# Nanobody variants against Arabidopsis PI4KG6

The surface covered by the binder on phosphatidylinositol 4-kinase gamma 6 (PI4KG6), from Arabidopsis thaliana, consisted mostly of loops, with smaller contributions from helices and strands. It mixed hydrophobic side chains with charged and polar ones.

Target sequence: GVEPIPVNGGLGGAYYFRDEKGQSVAIVKPTDEEPFAPNNPKGFVGKALGQPGLKPSVRVGETGFREVAAYLLDYDHFANVPPTALVKITHSVFNVNDGMDGNKSREKKKLVSSKIASFQKFVPHDFDASDHGTSSFPVASVHRIGILDIRILNTDRHGGNLLVKKLDDGGVGRFGQVELIPIDHGLCLPETLEDPYFEWIHWPQASIPFSEEELDYIQSLDPVKDCEMLRRELPMIREACLRVLVLCTVFLKEAAVFGLCLAEIGEMMTREFRAGEEEPSELEMLCIEAKRLTTEQDVLSP

The binder was a nanobody (VHH) of 122 residues.

Starting sequence: EVQLVESGGGLVQPGGSLTLSCAASGFEVSDNYLAWYRQAPGKKRELVAGIMSQGLTRYADSVKGRFTISRDNAKNSVYLQMNSLRAEDTAVYYCAAGYSYTSFYYGSFDYWGQGTLVTVSS

Predicted starting complex, target first:
Amino acid sequence: GVEPIPVNGGLGGAYYFRDEKGQSVAIVKPTDEEPFAPNNPKGFVGKALGQPGLKPSVRVGETGFREVAAYLLDYDHFANVPPTALVKITHSVFNVNDGMDGNKSREKKKLVSSKIASFQKFVPHDFDASDHGTSSFPVASVHRIGILDIRILNTDRHGGNLLVKKLDDGGVGRFGQVELIPIDHGLCLPETLEDPYFEWIHWPQASIPFSEEELDYIQSLDPVKDCEMLRRELPMIREACLRVLVLCTVFLKEAAVFGLCLAEIGEMMTREFRAGEEEPSELEMLCIEAKRLTTEQDVLSP
Amino acid sequence: EVQLVESGGGLVQPGGSLTLSCAASGFEVSDNYLAWYRQAPGKKRELVAGIMSQGLTRYADSVKGRFTISRDNAKNSVYLQMNSLRAEDTAVYYCAAGYSYTSFYYGSFDYWGQGTLVTVSS
């Protein structure tokens, strides 16, 4: 079929776009249909675009460029993020709530909405990680996804946004090889350090030391060049998001050289609760101390 | 309360120059999105120039090379330098401000100034 299908799950508007055989080829998420956005089709309205959203450091209407950023930062498809772009797209399937279009009364024939949306290649898959035992996940896949999650300070890496695709191995005596596909990066690159959510911290693969290939990849990362690329490709991205990217990438590079594994790095970035109160992460404490030292020494700083 | 106050409009001969200013209060110009729009009599309001949170600029084709948008974060202000003015540049110019880049695509900026008239008369 040619007609897009609205997605029933999640809090925002999303649509499967399909080829002529009825197979999904893309998932499209309009920016004005996000949770709290004016044209959210599921009743989660009440905020204007650019106001604080589900996470205070991620504004309503701005998860789309974050989806694209995660893809663009995934050099050589290292973490296997599906191709993603920010597009302007017109389709009558897109939702428009009453009272949000001041010019709606002048359109007499047919309401056709033009929207800014993330457009991500649909990846056929068998299940997600929340419905699958994790012991069979390849160590390299978990490491590569974790490296990306650290760089972008992903606040939402749960099993529901890791797709699992079975690979044909010819045997059925045990669960065969799987391919992991990370999705749903809309809550990465917050405007400030926040408590990330890395479900993989607890997986056995995360406690295995990085391979030489993984260490080489980490050391080749250049957060200055990352920011230059993102400013060029996503000119709407906020400097605050880029500062978080730089900080997390530098931290990853230093921690990996020191010999920390994925789980240890993730734990240093995660806040702890004590007696019902949230305490800063070790990374946050290091940043507070570094800022204090820089201020004491900063006589010529801009 | 957010206010955008335009100034610098006036009468100018073709080929002349003007600088428009927009002073913002209650709204941080740094890390946000600002634009100049214009509306000539009988025409729709159109984007003239925009400045993204990163400082990157965009221009309508009709003004590229002649107009320059800039901002001064310390003064919380945005400017439009208009050079080589033509009769068709005659319009009321509006400063617009928003918290999201999507405003450029939907035309739904959060705040608008009252406008300043620019007349280019031969």

Numbering runs sequentially along each chain and follows no antibody scheme. All structures and outcomes here were computed, so the verdicts reflect predictions and not measured affinities. Each round mutated the best design so far, called the parent, and was judged against it.

## Round 1: Y101V+T102H

Neighbouring residues in the binder's CDR3 loop were mutated together. Their original contacts were unknown, because the model could not place the starting design reliably on the target.

The variant was expected to be a weaker binder and was dropped. Its placement was also uncertain, so contacts could not explain the result, and neither mutation could be singled out.

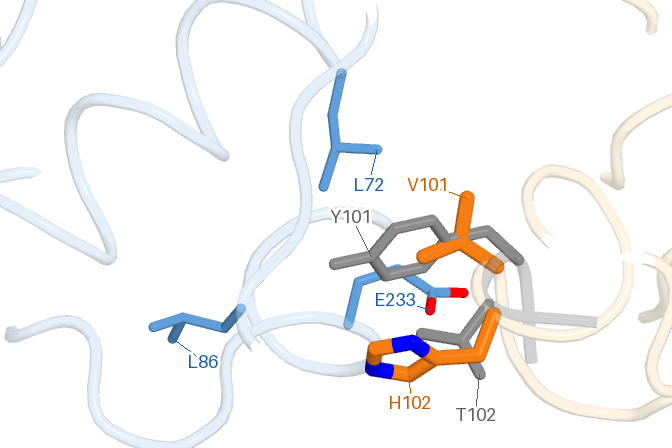
Y101V+T102H with target L72, L86 and E233, the old binder laid onto the new pose (old side chains gray, new ones orange, target residues blue). Dashes in these pictures mark polar contacts in a single prediction; the text follows the consensus of the predictions, so the two can differ.

## Round 2: Q54F

In CDR2, a polar glutamine with no assignable partners became a bulky, hydrophobic phenylalanine.

By the model, this made binding less likely, and the starting design remained the parent. No dependable arrangement of the complex emerged to suggest why.

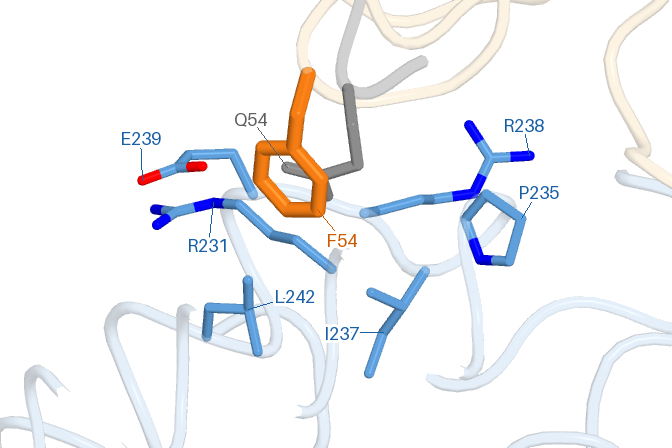
Q54F with target R231, P235, I237, R238, E239 and L242.

## Round 3: Y101F+Y105E

One CDR3 tyrosine lost its hydroxyl, and another was exchanged for a negatively charged glutamate. Neither had established contacts in the parent.

A weaker binder was predicted, so the pair was set aside. The binding geometry stayed unresolved, as did the share of each mutation in the decline.

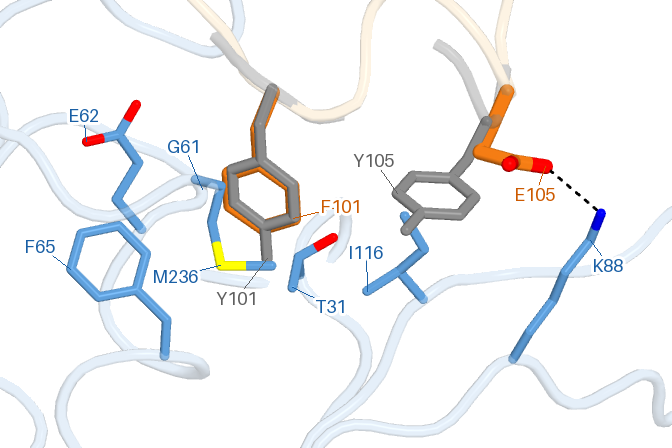
Y101F+Y105E with target T31, G61, E62, F65, K88, I116 and M236.

## Round 4: Q54G+Y101W

This round removed the side chain at binder position 54 and enlarged the aromatic ring system at 101. What the old residues touched was still unknown.

The double mutant was more likely to bind, by the model, and became the parent. It could also be placed with some confidence. Binder W101 lay against target T31, F65, L86, I116 and M236, and formed a hydrogen bond to the backbone of target G61. Binder G54 only grazed target P235, I237 and E239.

Tryptophan plausibly suited this largely hydrophobic patch because it offers a broad nonpolar face along with an NH that can donate a hydrogen bond. Glycine may have let CDR2 approach the target more closely. This round alone could not divide the credit.

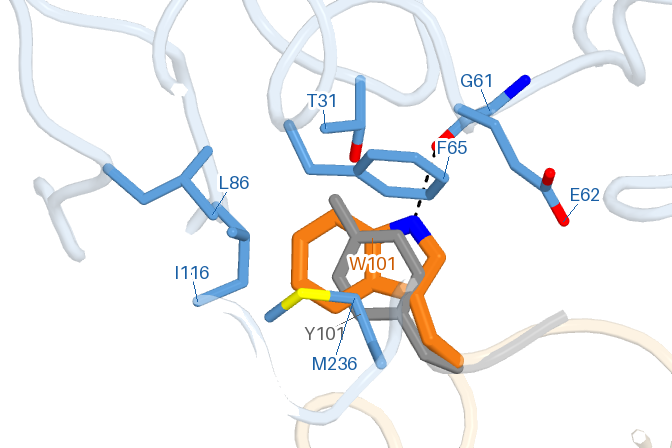
Y101W with target T31, G61, E62, F65, L86, I116 and M236.

## Round 5: S100N

Binder S100, next to the tryptophan in CDR3, rested against target L49. It was changed to asparagine, which is also polar but larger.

The result was expected to be a weaker binder and was not kept. The model no longer settled on a position for the nanobody. One reading is that there was little spare room beside target L49.

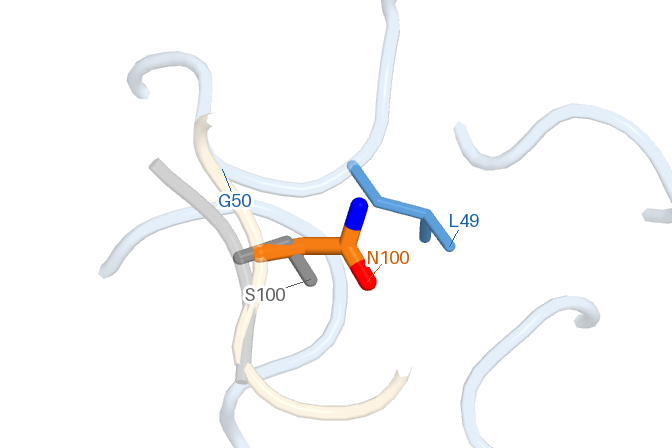
S100N with target L49 and G50.

## Round 6: G54Q+S100G

Glutamine returned at binder position 54, where glycine had skimmed target P235, I237 and E239. At the same time, binder S100, in contact with target L49, lost its side chain.

Binding became far less likely in the model, and the parent stood. No new contacts could be trusted. Glutamine may have crowded the target, while glycine at 100 may have given up a contact or loosened CDR3, but these effects were not separated.

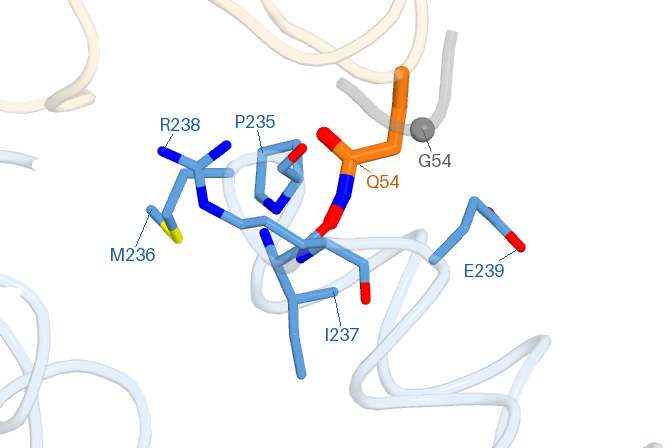
G54Q with target P235, M236, I237, R238 and E239.

## Round 7: W101M

Methionine replaced binder W101, which had touched target T31, F65, L86, I116 and M236 and hydrogen-bonded to the G61 backbone.

This variant was expected to be a much weaker binder, so tryptophan stayed. The complex lost its defined arrangement. Methionine is hydrophobic too, but it is slimmer, more flexible and has no side-chain hydrogen-bond donor. The loss suggested that this patch needed the shape or the NH of tryptophan as well as nonpolar surface.

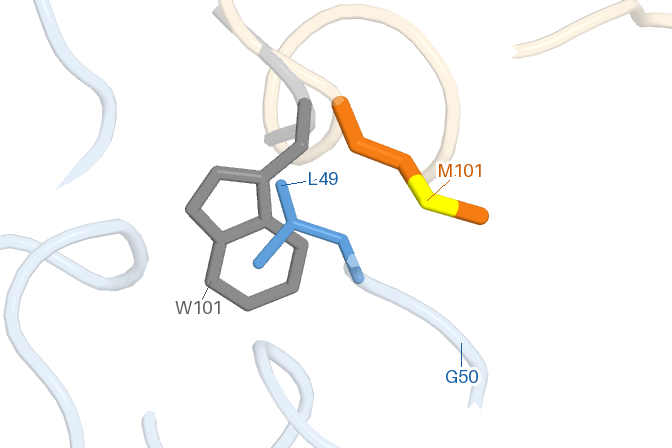
W101M with target L49 and G50, the old binder laid onto the new pose.

## Round 8: G54Q

Binder G54, at the fringe of target P235, I237 and E239, was changed to glutamine, this time alone.

By the model, the mutant was far less likely to bind, and it was discarded. It could not be positioned reliably even with W101 present, which isolated the importance of the glycine. A residue with hardly any contact can still matter, here probably by leaving space or by allowing a backbone shape that other residues disfavor.

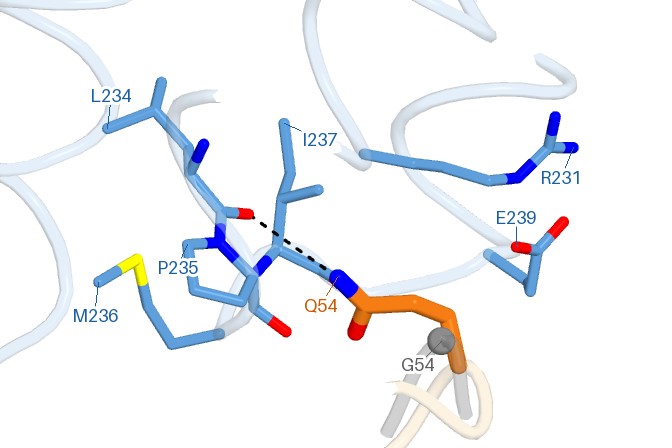
G54Q with target R231, L234, P235, M236, I237 and E239.

## Round 9: L56T

In CDR2, binder L56 leaned on target P235. It became threonine, which is smaller and partly polar.

The prediction was for a stronger binder, and L56T was carried forward. T56 kept the contact with target P235, while in CDR3 binder Y106 gained one with target I116. The shorter side chain may have let the nanobody sit a little differently, with the benefit appearing in another loop.

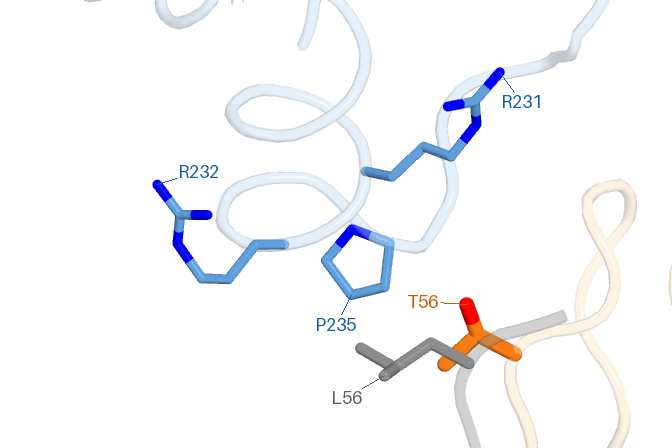
L56T with target R231, R232 and P235.

## Round 10: Y99E

Binder Y99 in CDR3 touched target G50 and used its own backbone to hydrogen-bond with target R238. Glutamate took its place.

The model rated this variant less likely to bind, leaving the parent unchanged. E99 retained both interactions, but contacts shifted elsewhere. Binder Y105 gained contact with target K88 and hydrogen bonds to the side chain and backbone of target S114. Meanwhile binder M52, W101 and Y106 lost contact with target M236, L86 and K115, respectively.

The added hydrogen bonds apparently did not make up for the lost packing. The tyrosine ring may have helped hold CDR3 in a better-fitting position.

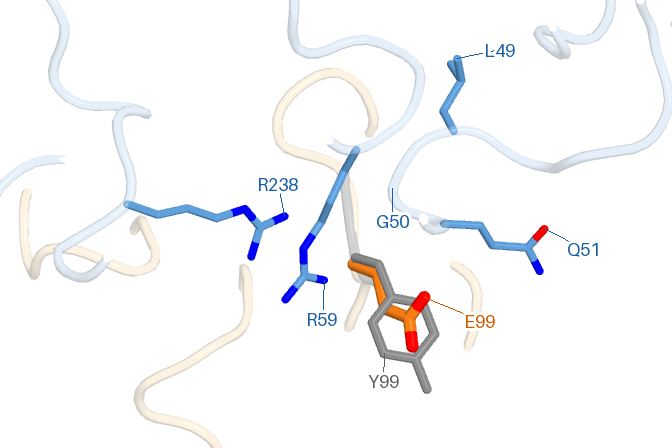
Y99E with target L49, G50, Q51, R59 and R238.

## Round 11: M52Y

Binder M52 in CDR2, which lay against target P235 and M236, was mutated to tyrosine.

Expected to be a stronger binder, this design became the parent. Y52 met the same target residues, and binder Y106 picked up a contact with target L49. Aromatic rings often pack well against proline and methionine, so the flatter, stiffer side chain may have given this target loop a firmer seat.

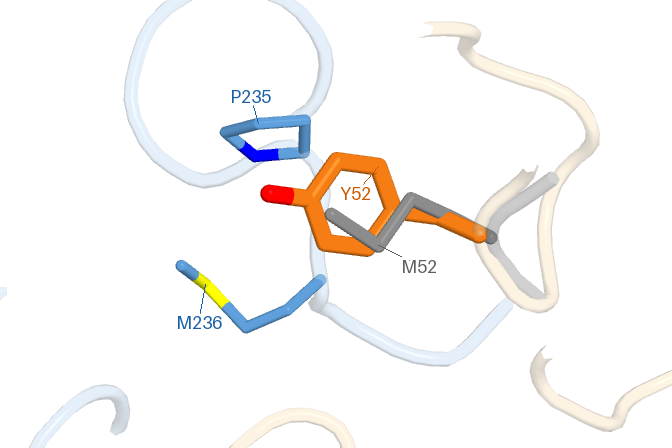
M52Y with target P235 and M236.

## Round 12: D31Q+G54D

An aspartate was removed from CDR1 and another introduced in CDR2. In the parent, the backbone of binder D31 hydrogen-bonded to target R238, and binder G54 just brushed target E239.

The pair left the nanobody much less likely to bind, by the model, and was rejected. Its placement was too uncertain to read contacts from. Aspartate at 54 would add bulk and a negative charge near target E239, in keeping with the cost of glutamine there. Losing the charge at 31, near target R238, could also have contributed.

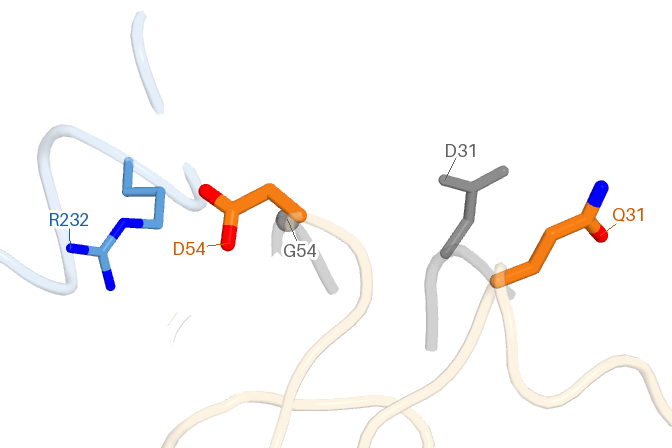
D31Q+G54D with target R232, the old binder laid onto the new pose.

## Round 13: Y33E

Binder Y33 in CDR1 sat against target M236 and R238 and hydrogen-bonded to the M236 backbone. It was replaced with glutamate.

Weaker binding was expected, and the tyrosine was retained. E33 formed a salt bridge with target R238, and binder S53 also came into contact with that arginine. However, the tyrosine's packing and hydrogen bond were gone, as was the contact between binder Y106 and target L49. Charged groups pay a price for shedding water, and the salt bridge was probably worth less than the interactions it replaced.

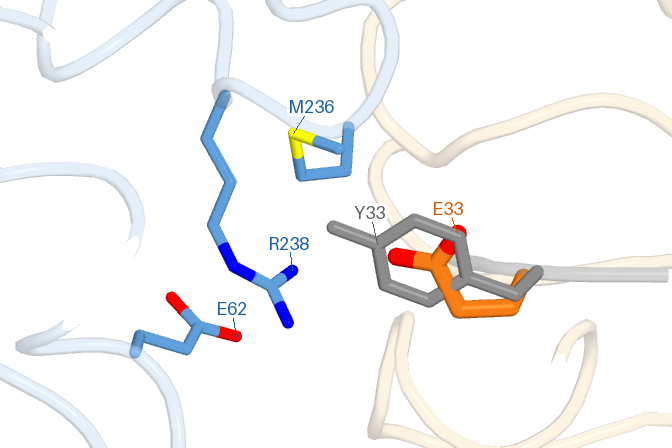
Y33E with target E62, M236 and R238.

## Round 14: Y99I+S100F

Adjacent CDR3 residues were made more hydrophobic. Binder Y99 had contacted target G50 and, through its backbone, R238, while binder S100 had touched target L49.

A far weaker binder was predicted, and the parent was kept. The model found no trustworthy placement. Phenylalanine may have been too large for position 100, as suspected for asparagine, and isoleucine removed the ring at 99, as glutamate had. Either or both could have been responsible.

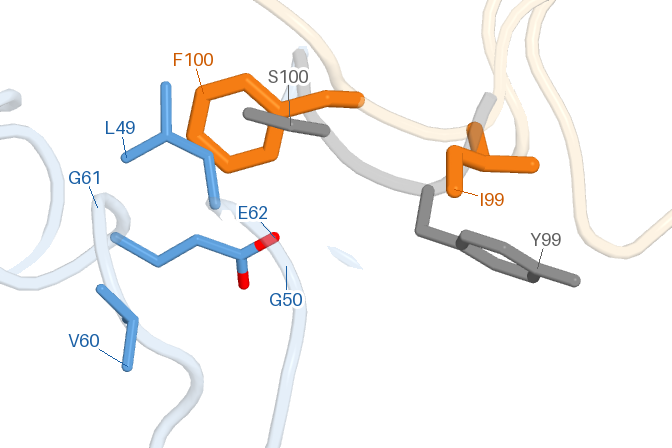
Y99I+S100F with target L49, G50, V60, G61 and E62.

## The best design and what the target favored

The highest-ranked design was the round 11 variant, which carried M52Y+Q54G+L56T+Y101W relative to the start.

Final sequence: EVQLVESGGGLVQPGGSLTLSCAASGFEVSDNYLAWYRQAPGKKRELVAGIYSGGTTRYADSVKGRFTISRDNAKNSVYLQMNSLRAEDTAVYYCAAGYSWTSFYYGSFDYWGQGTLVTVSS

It was far more likely to bind than the starting design, by the model, although confidence in its predicted interface was only moderate.

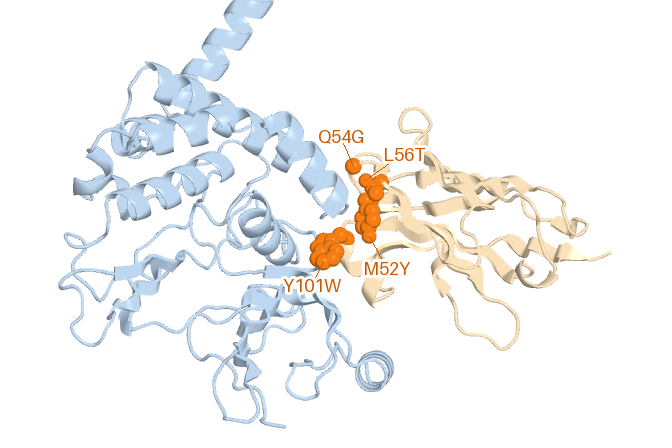
The whole final complex, with the target pale blue, the binder pale orange and the side chains that differ from the start as orange spheres.

The predictions favored a binder with tryptophan at 101, covering target T31, E62, F65, L86, I116 and M236 and hydrogen-bonding to the G61 backbone. Beside it, they preferred a small serine at 100 against target L49 and a tyrosine at 99 against target G50. Binder Y105 and Y106 extended the interface over target I116, with Y106 also touching target L49 and K115 and hydrogen-bonding to T31 and the I116 backbone. Neither of those tyrosines was mutated alone.

Along the target loop from P235 to R238, the model favored tyrosines at binder positions 33 and 52, a compact threonine at 56 and glycine at 54. Target R238 was held by backbone hydrogen bonds from binder D31 and Y99.

The changes to avoid, according to these predictions, were adding a side chain at 54, enlarging residue 100, replacing the tryptophan with a flexible methionine, and trading the tyrosine at 33 or 99 for glutamate, even where that trade produced a salt bridge or extra hydrogen bonds.